# Side-chain replacements in a minibinder against nucleoside 2-deoxyribosyltransferase

The target was a nucleoside 2-deoxyribosyltransferase from Eubacteriales.

Target sequence: MKDIFLSRPSWVESKYDLGLSGFTSQLGMLDLSPKTVGTNVFPTTSPMDTVIDLMKKCAGTIVVGYPQITMESGYVKEQKISDIRMFATEWNHIEAALAYSLNMPLLVIHDTSITRGVFDRGALNSFIYSVDMSNKDWFAAKEIQGVLKEWADTLK

Starting binder sequence: QELTDEEKIEILEDLMEEAEEFDSPFAELLVELLEFLADYPPEMSDDKFKTIIKLFLNLLDDFS

This is the structural model for those sequences.
């Protein structure tokens, strides 16, 4: 059993529940034990120190990007945006950047609605995949299964 | 053309100073991460280092 750092929000909209639950169950079937700050690892120091300390104890990192922030209008790079945009938690970006900087095996999967930061292709030169995470079986797609196996093979 | 460890730390500290000029919760998290990396720099190639610096600049631009 290998511990892996799982960067996920503590809460998701109900339409994402079955897919996320199924994904975490599949990690268990691969002998991977997902660790998440705020779910099964609780800070006793600063949140950043807790993330760093936990991640350094893990064999690899998975980041799953779910909608947490909805922007109905605003500005991106001083350009007004009037269409709906959805963003993941800011902690996804911090945790992905940390994992990449620490040379950890890193896998990034996100809902098709999520853009920017570490979820842009080429941002980290890592395994980055977009899928409709509201599909209860998204983790079972052949592409996701293949990339999960390839990523798991890089774990030490 | 290869960056020394000292030059990499200097670049991280300069980026930290730039990030400190923003008044946003994300910039504060990024400063904490940059401080960690400057204090405990991991081994990385110049290409990987440049990728990380580009990422941090893009994150700061996008979310601060």
């Amino acid at each position: 059993m290998k511990d892996i750092f799982l960067s996920r929000p503590s809460w998701v909209e109900s339409k994402y529940d079955l897919g996320l639950s199924g994904f975490t169950s599949q990690l268990g079937m691969l002998d991977l034990s997902p660790k998440t700050v705020g779910t099964n690892v609780f800070p006793t120091t600063s949140p950043m120190d807790t993330v760093i300390d936990l991640m350094k104890k893990c064999a690899g990192t998975i980041v799953v990007g779910y909608p947490q922030i909805t922007m109905e209008s605003g500005y991106v790079k001083e350009q007004k945006i009037s269409d709906i945009r959805m963003f993941a938690t800011e902690w996804n970006h911090i945790e992905a950047a940390l994992a990449y900087s620490l040379n950890m095996p890193l896998l990034v999967i996100h809902d098709t609605s999520i853009t920017r930061g570490v979820f842009d292709r080429g941002a980290l030169n890592s395994f980055i995949y977009s899928v409709d995470m509201s599909n209860k079986d998204w983790f079972a797609a052949k592409e996701i299964q293949g990339v999960l196996k390839e990523w798991a093979d890089t774990l030490k | 053309q290869e960056l020394t460890d000292e030059e990499k730390i200097e670049i991280l500290e300069d980026l930290m100073e730039e990030a400190e000029e923003f008044d946003s919760p994300f910039a504060e998290l990024l400063v904490e991460l940059l401080e960690f990396l400057a204090d405990y720099p991991p081994e990385m190639s110049d290409d990987k280092f440049k990728t990380i610096i580009k990422l941090f600049l893009n994150l700061l631009d996008d979310f601060s």

Every structure and every verdict on binding given here was computed, and none was measured in an experiment.

## 1. L30T + E32N

The design carrying L30T + E32N was a poorer predicted binder than its parent, the starting sequence. Both replacements lay in binder helix 2. T30 only grazed target I94, as the leucine had, and N32 kept the glutamate's contact with target M48. Elsewhere, binder L33 reached target I94, while binder L55 shifted from target A97 toward G117. Threonine and asparagine both favor helices less than the residues they replaced, which may have unsettled the packing, but their effects could not be separated.

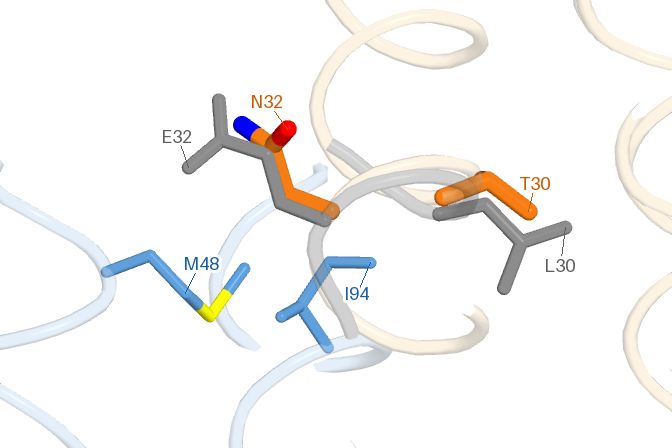
E32N and L30T near target M48 and I94, with old side chains in gray, new ones in orange and target residues in blue. In every panel, a dashed line is a polar contact in that particular model; some don't hold up in repeat predictions, and the text doesn't count them.

## 2. L29Y + D62N

With L29Y + D62N, the binder was less likely to bind, by the model. In helix 2, Y29 covered the same nonpolar target patch as the leucine, M48, W91 and I94, so its larger ring brought no new partner. Near the end of helix 3, binder D62 had formed salt bridges with target K77 and R116. The neutral N62 still lay against R116 and hydrogen-bonded to it, but could not pair charges. Either the lost charge or a polar hydroxyl on a greasy patch could have been responsible.

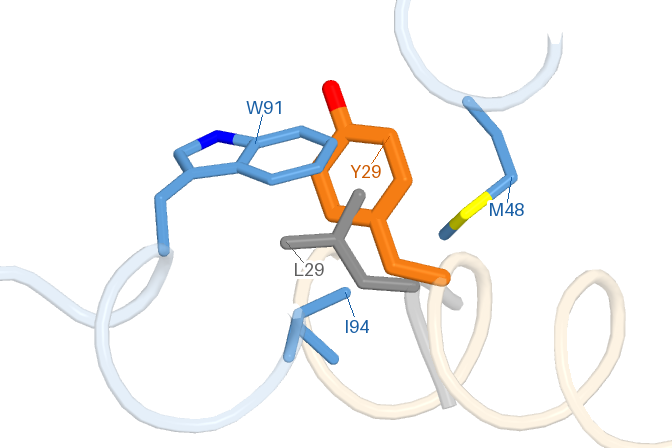
L29Y beside target M48, W91 and I94.

## 3. M44I

M44I left predicted binding about where it was, and the starting sequence remained the parent. Binder M44, in the loop between helices 2 and 3, had rested on target S101. The shorter, branched isoleucine only brushed target S101 and N103. Loosening this contact at no evident cost suggested that it contributed little.

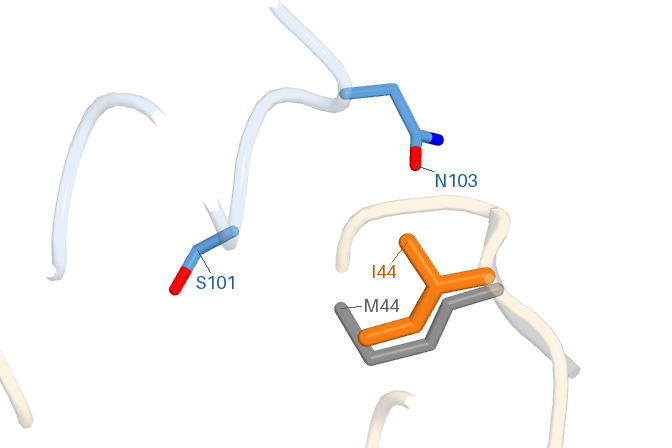
M44I near target S101 and N103.

## 4. N58K

The single replacement N58K gave a better predicted binder, which became the new parent. Binder N58, in helix 3, had made no lasting contact with the target. The lysine reached a target loop, lying against G117, D120 and A123 and forming a salt bridge with D120. Nearby, binder L55 also gained contact with target A123.

Lysine suited this site in two ways: its long hydrocarbon stem could rest on small residues, and its positive tip could meet a carboxylate. The gain probably came from putting an idle position to both uses.

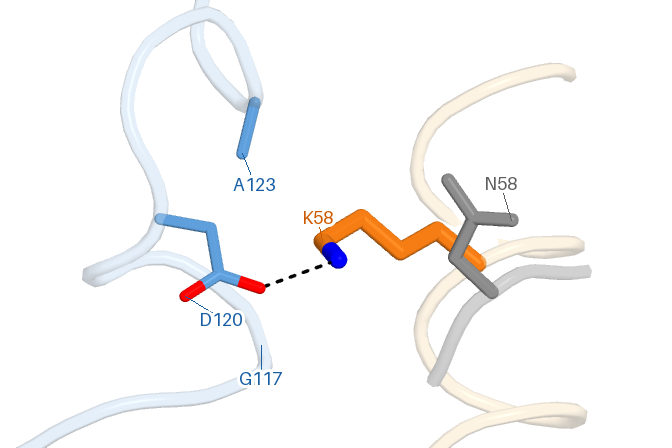
N58K with target G117, D120 and A123.

## 5. E32Q

By the model, E32Q made the binder neither more nor less likely to bind, and it was not kept. Glutamine lay against target M48 just as glutamate had. The two side chains have nearly the same length and shape, so the negative charge at binder position 32 appeared to be dispensable.

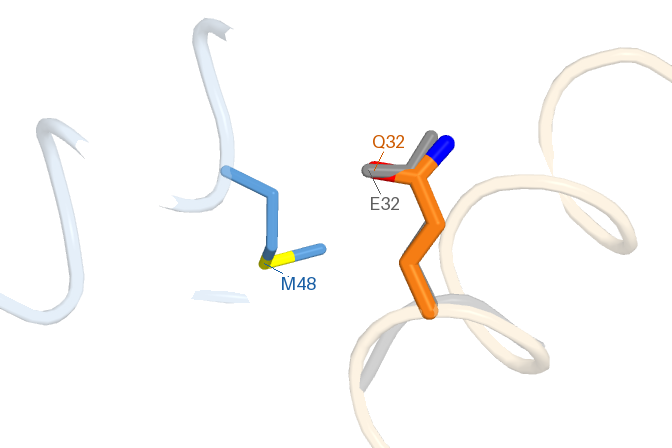
E32Q next to target M48.

## 6. D62E

The D62E design was about as good a predicted binder as its parent. In that parent, binder D62 leaned on target R116, formed a salt bridge with it and hydrogen-bonded to the backbone of target G117, while sitting close to the like charge of target D120. The longer glutamate gave up R116 but kept the backbone bond and the unfavorable acidic neighbor. The R116 salt bridge therefore seemed less important than it looked, as is often true of ion pairs exposed to water.

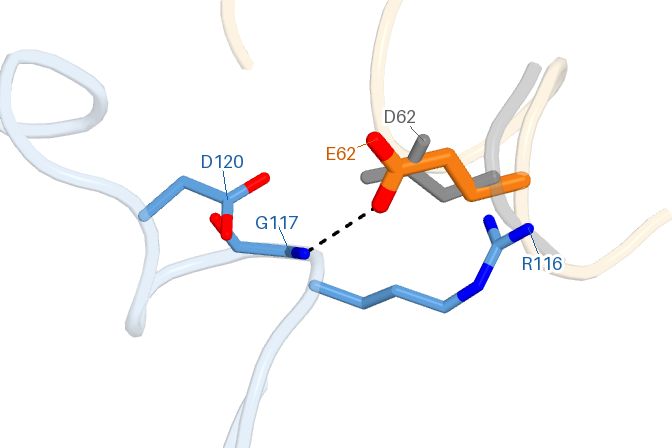
D62E among target R116, G117 and D120.

## 7. F36Y

Predicted binding was essentially unchanged by F36Y. Binder F36, in helix 2, had sat against the hydrophobic target residues I52, L98 and L102. Tyrosine stayed on target I52 and hydrogen-bonded to target K56, but left both leucines. The new polar bond may have roughly paid for the lost nonpolar packing, and the parent kept its phenylalanine.

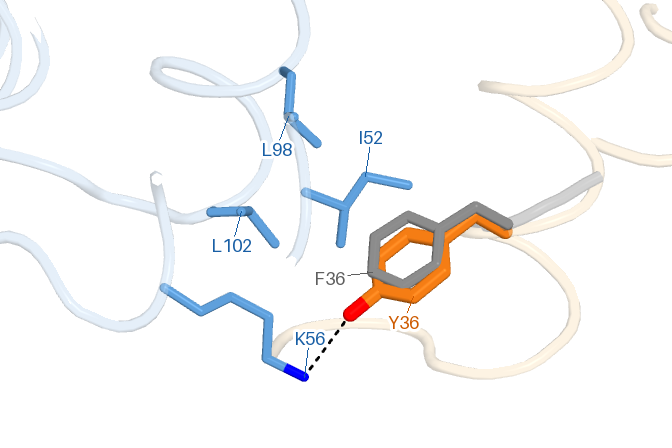
F36Y with target I52, K56, L98 and L102.

## 8. M44I + I53A

Combining M44I + I53A produced a far poorer predicted binder. The model could not place it reliably on the target, so there were no new contacts to interpret. In the parent, binder M44 only skimmed target S101, and binder I53, in helix 3, had no stable partner on the target.

M44I alone had been tolerated in design 3, although on an earlier parent, which cast suspicion on I53A or on the combination. Trimming isoleucine to alanine may have removed packing that held the binder's own helices together.

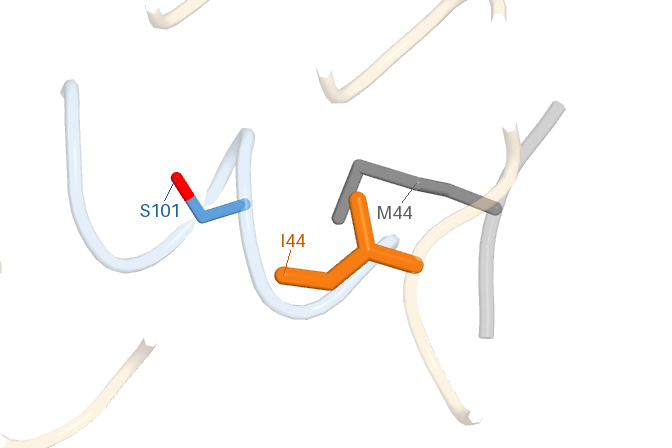
M44I near target S101, with the variant laid onto the parent's pose.

## 9. P41V + I52L

The model rated P41V + I52L less likely to bind than the parent. Binder position 41, in the loop before helix 3, stayed clear of the target as either proline or valine. In helix 3, binder L52 met target Y100 and S101, as the isoleucine had. The differences lay nearby: binder Y40 gained contact with target L102, and binder E43 lost its backbone hydrogen bond to target N103. Removing the rigid proline might have reshaped the loop, but the altered branching at position 52 could also have contributed.

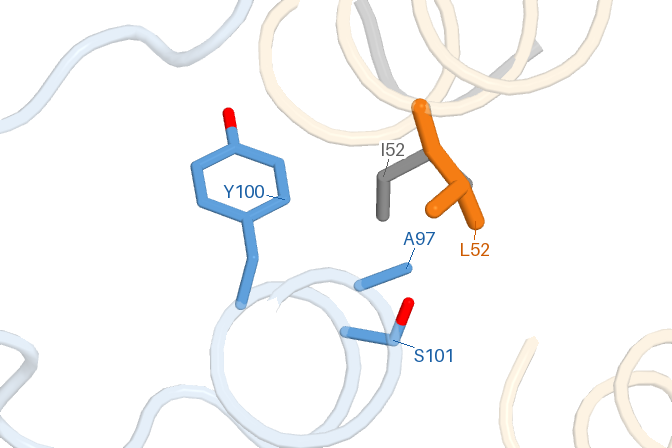
I52L beside target A97, Y100 and S101.

## 10. F26Y + E32D

A poorer predicted binder resulted from F26Y + E32D. Binder F26, early in helix 2, had spanned E90, H93 and I94 on a target helix. Tyrosine kept E90 and I94 but lost H93, and its hydroxyl found no hydrogen bond on the target in return. Binder D32 still touched target M48, although aspartate is shorter than glutamate and less suited to a helix. A displaced ring and a weaker helix were both plausible causes.

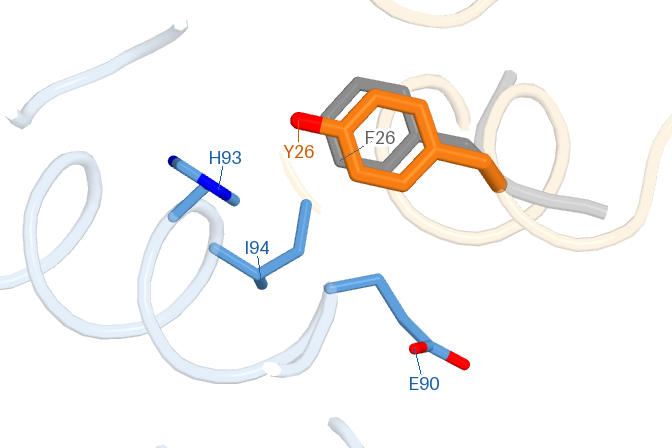
F26Y with target E90, H93 and I94.

## 11. L33M

L33M yielded neither a better nor a poorer predicted binder, and it was not carried forward. Binder L33, in the middle of helix 2, had touched target L98. The flexible methionine spread across target M48, I94, A97 and L98. The wider contact brought no clear advantage, perhaps because a flexible side chain gives up more freedom when it is held in place.

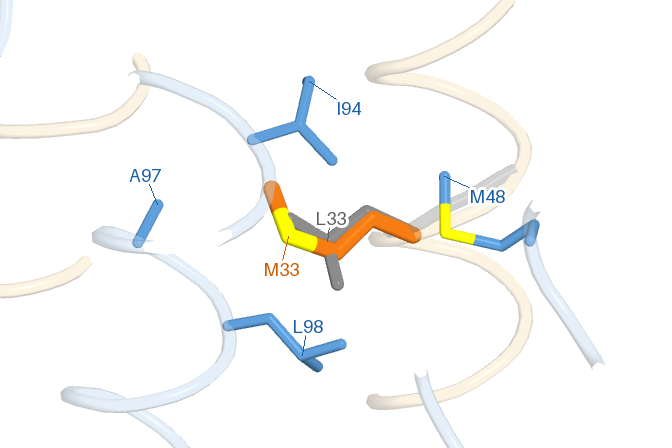
L33M among target M48, I94, A97 and L98.

## 12. L29K + L33F

The L29K + L33F design was less likely to bind, by the model. Binder L29 had covered target M48, W91 and I94, whereas the lysine retained only W91. Binder F33 extended from target L98 to I94 and A97, but other packing slipped: binder F26 left target H93, binder L37 left target S101, and binder L55 left target A97. A charge on the hydrophobic patch was a likely liability, though the rigid phenyl ring may also have pushed its neighbors aside.

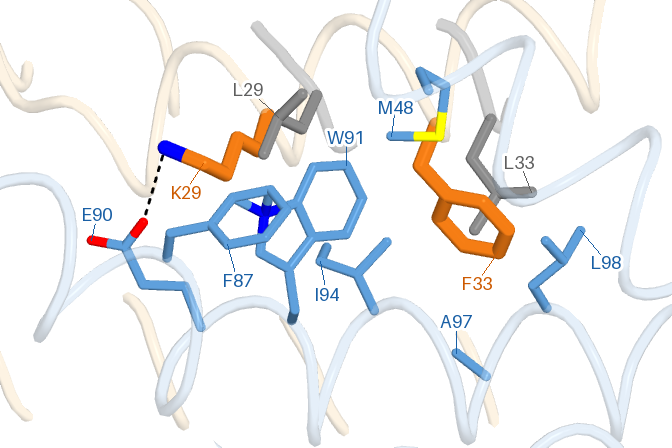
L33F and L29K with target M48, F87, E90, W91, I94, A97 and L98.

## 13. E13K + F49V

Together, E13K + F49V made a better predicted binder, and this design became the parent. Neither position, 13 in helix 1 or 49 in helix 3, held a steady contact with the target before or after. Elsewhere, binder L33 gained target A97 and binder K48 gained target S101.

The contacts offered no direct explanation. Reversing a charge on the acidic first helix could have eased repulsion within the binder, and the smaller valine could have let the helices settle differently. Neither replacement was tested alone.

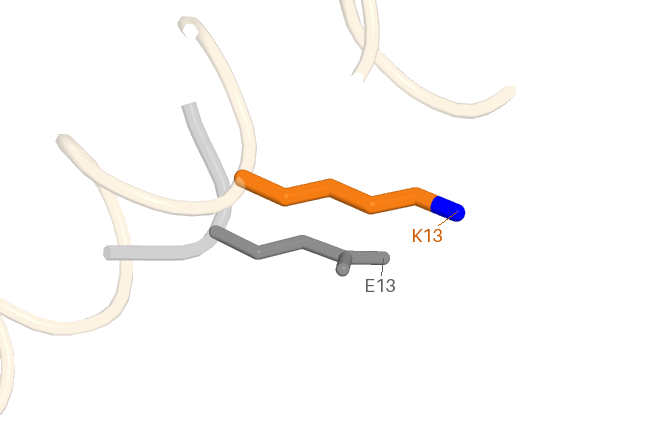
E13K, with no target residue close enough to be drawn.

## 14. F26R + L29K

With F26R + L29K, the design was far less likely to bind, by the model, and no dependable complex emerged. In the parent, binder F26 and L29 together covered target M48, E90, W91, H93 and I94. Both replacements put long, charged side chains over this largely hydrophobic surface, where shedding their water would be costly. Although target E90 was a possible partner for arginine, the result suggested that this end of helix 2 needed nonpolar bulk.

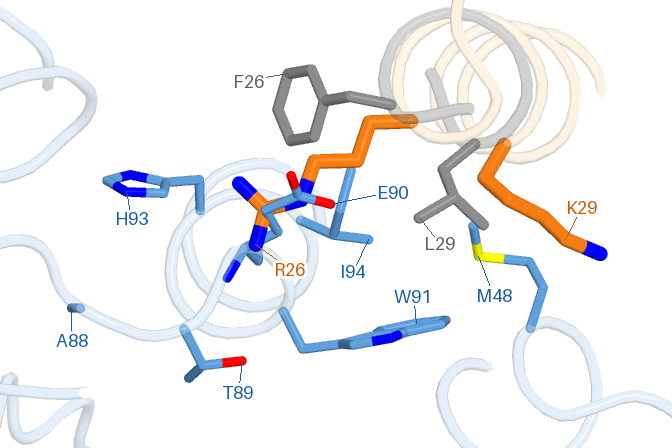
F26R and L29K, laid onto the parent's pose, with target M48, A88, T89, E90, W91, H93 and I94.

## 15. D62G

D62G made the design a poorer predicted binder. Glycine lost the aspartate's salt bridge with target R116 and its hydrogen bond to the target G117 backbone, leaving only a glancing contact with R116. Helix 2 also rearranged its contacts, with binder F26 leaving target H93 and binder L30 leaving target I94.

Because D62E had shed the salt bridge without penalty, the likelier causes were the missing backbone bond and glycine's tendency to fray a helix. Relief from the like charge of target D120 evidently did not compensate.

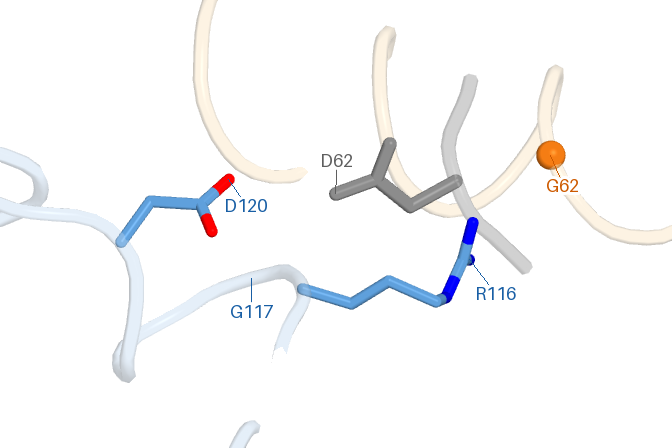
D62G near target R116, G117 and D120.

## 16. L15A + E17N

The model found L15A + E17N about as likely to bind as the parent, which was retained. Both positions lay in binder helix 1, out of the target's reach before and after. Small shifts appeared in helix 3, where binder T51 hydrogen-bonded to target Y100, binder L59 met target V118, and binder K48 lost contact with target S101. These changes had no clear net effect.

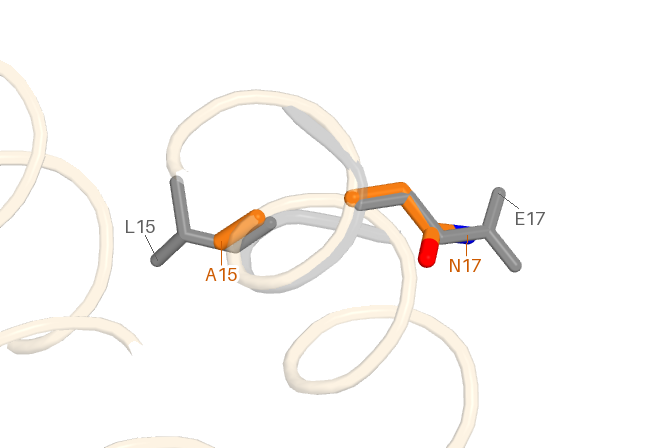
L15A and E17N, with no target residue close enough to be drawn.

## 17. L30W

A far poorer predicted binder came from L30W alone. Binder L30 had rested on target I94, and tryptophan touched both I94 and A97. Its neighbors paid for this, as binder F26 lost target H93 and I94, and binder L33 lost target A97. New contacts farther away, including binder P42 and M44 on target S101, did not make up the difference. The large indole probably acted as a wedge, prying the start of helix 2 away from the target.

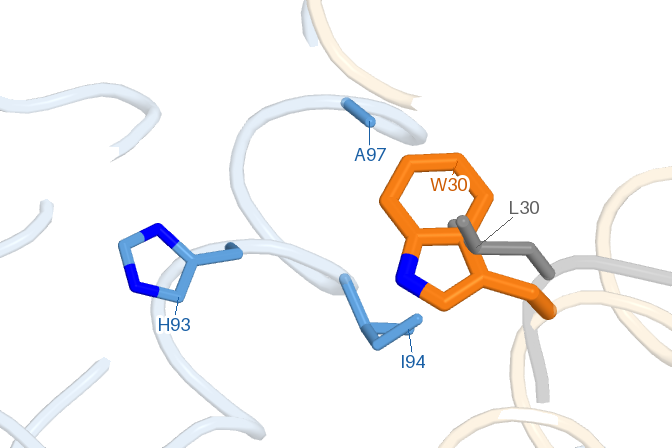
L30W beside target H93, I94 and A97.

## What the target asked of a binder

The best design was design 13, which carried E13K + F49V + N58K. It was a far better predicted binder than the starting sequence, and its interface was modelled with confidence.

Final binder sequence: QELTDEEKIEILKDLMEEAEEFDSPFAELLVELLEFLADYPPEMSDDKVKTIIKLFLKLLDDFS

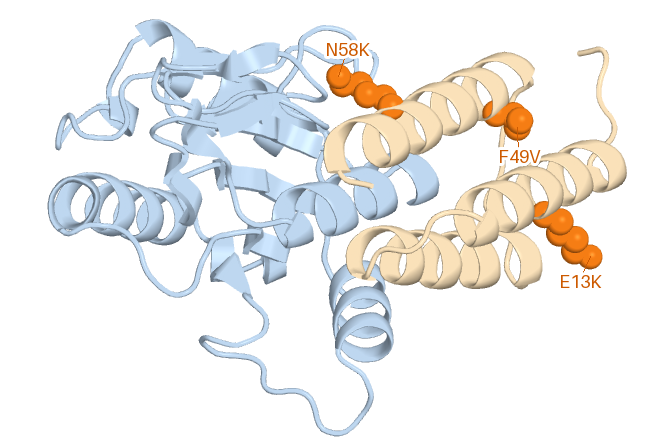
The whole final complex, with the target in pale blue, the binder in pale orange and the side chains that differ from the start as orange spheres.

The predictions favored a closely fitted nonpolar face on binder helix 2. Binder F26, L29, L30, L33 and F36 covered a target surface built around M48, I52, W91, H93, I94, A97 and L98. Position 26 did best with phenylalanine, and positions 29 and 30 with leucine. There was more latitude at positions 32, 33 and 36, which accepted glutamine, methionine and tyrosine, respectively.

Binder helix 3 continued the packing with I52, L55, F56, L59 and F63, and polar groups secured its ends. At one end, binder K48 hydrogen-bonded to the backbone of target Y100 and to N103, which was also bonded by the backbone of binder E43. At the other, binder D61 paired with target K77, and either aspartate or glutamate at position 62 could bond to the target G117 backbone. The clearest single gain in predicted binding came from a long, positive side chain at position 58, reaching target D120.

The predictions argued against tryptophan at position 30, glycine at 62, and charges placed together at 26 and 29. They also counseled care with binder residues that never touched the target, since such positions figured in both a gain and a severe loss. Above all, they favored new contacts that left the existing packing intact.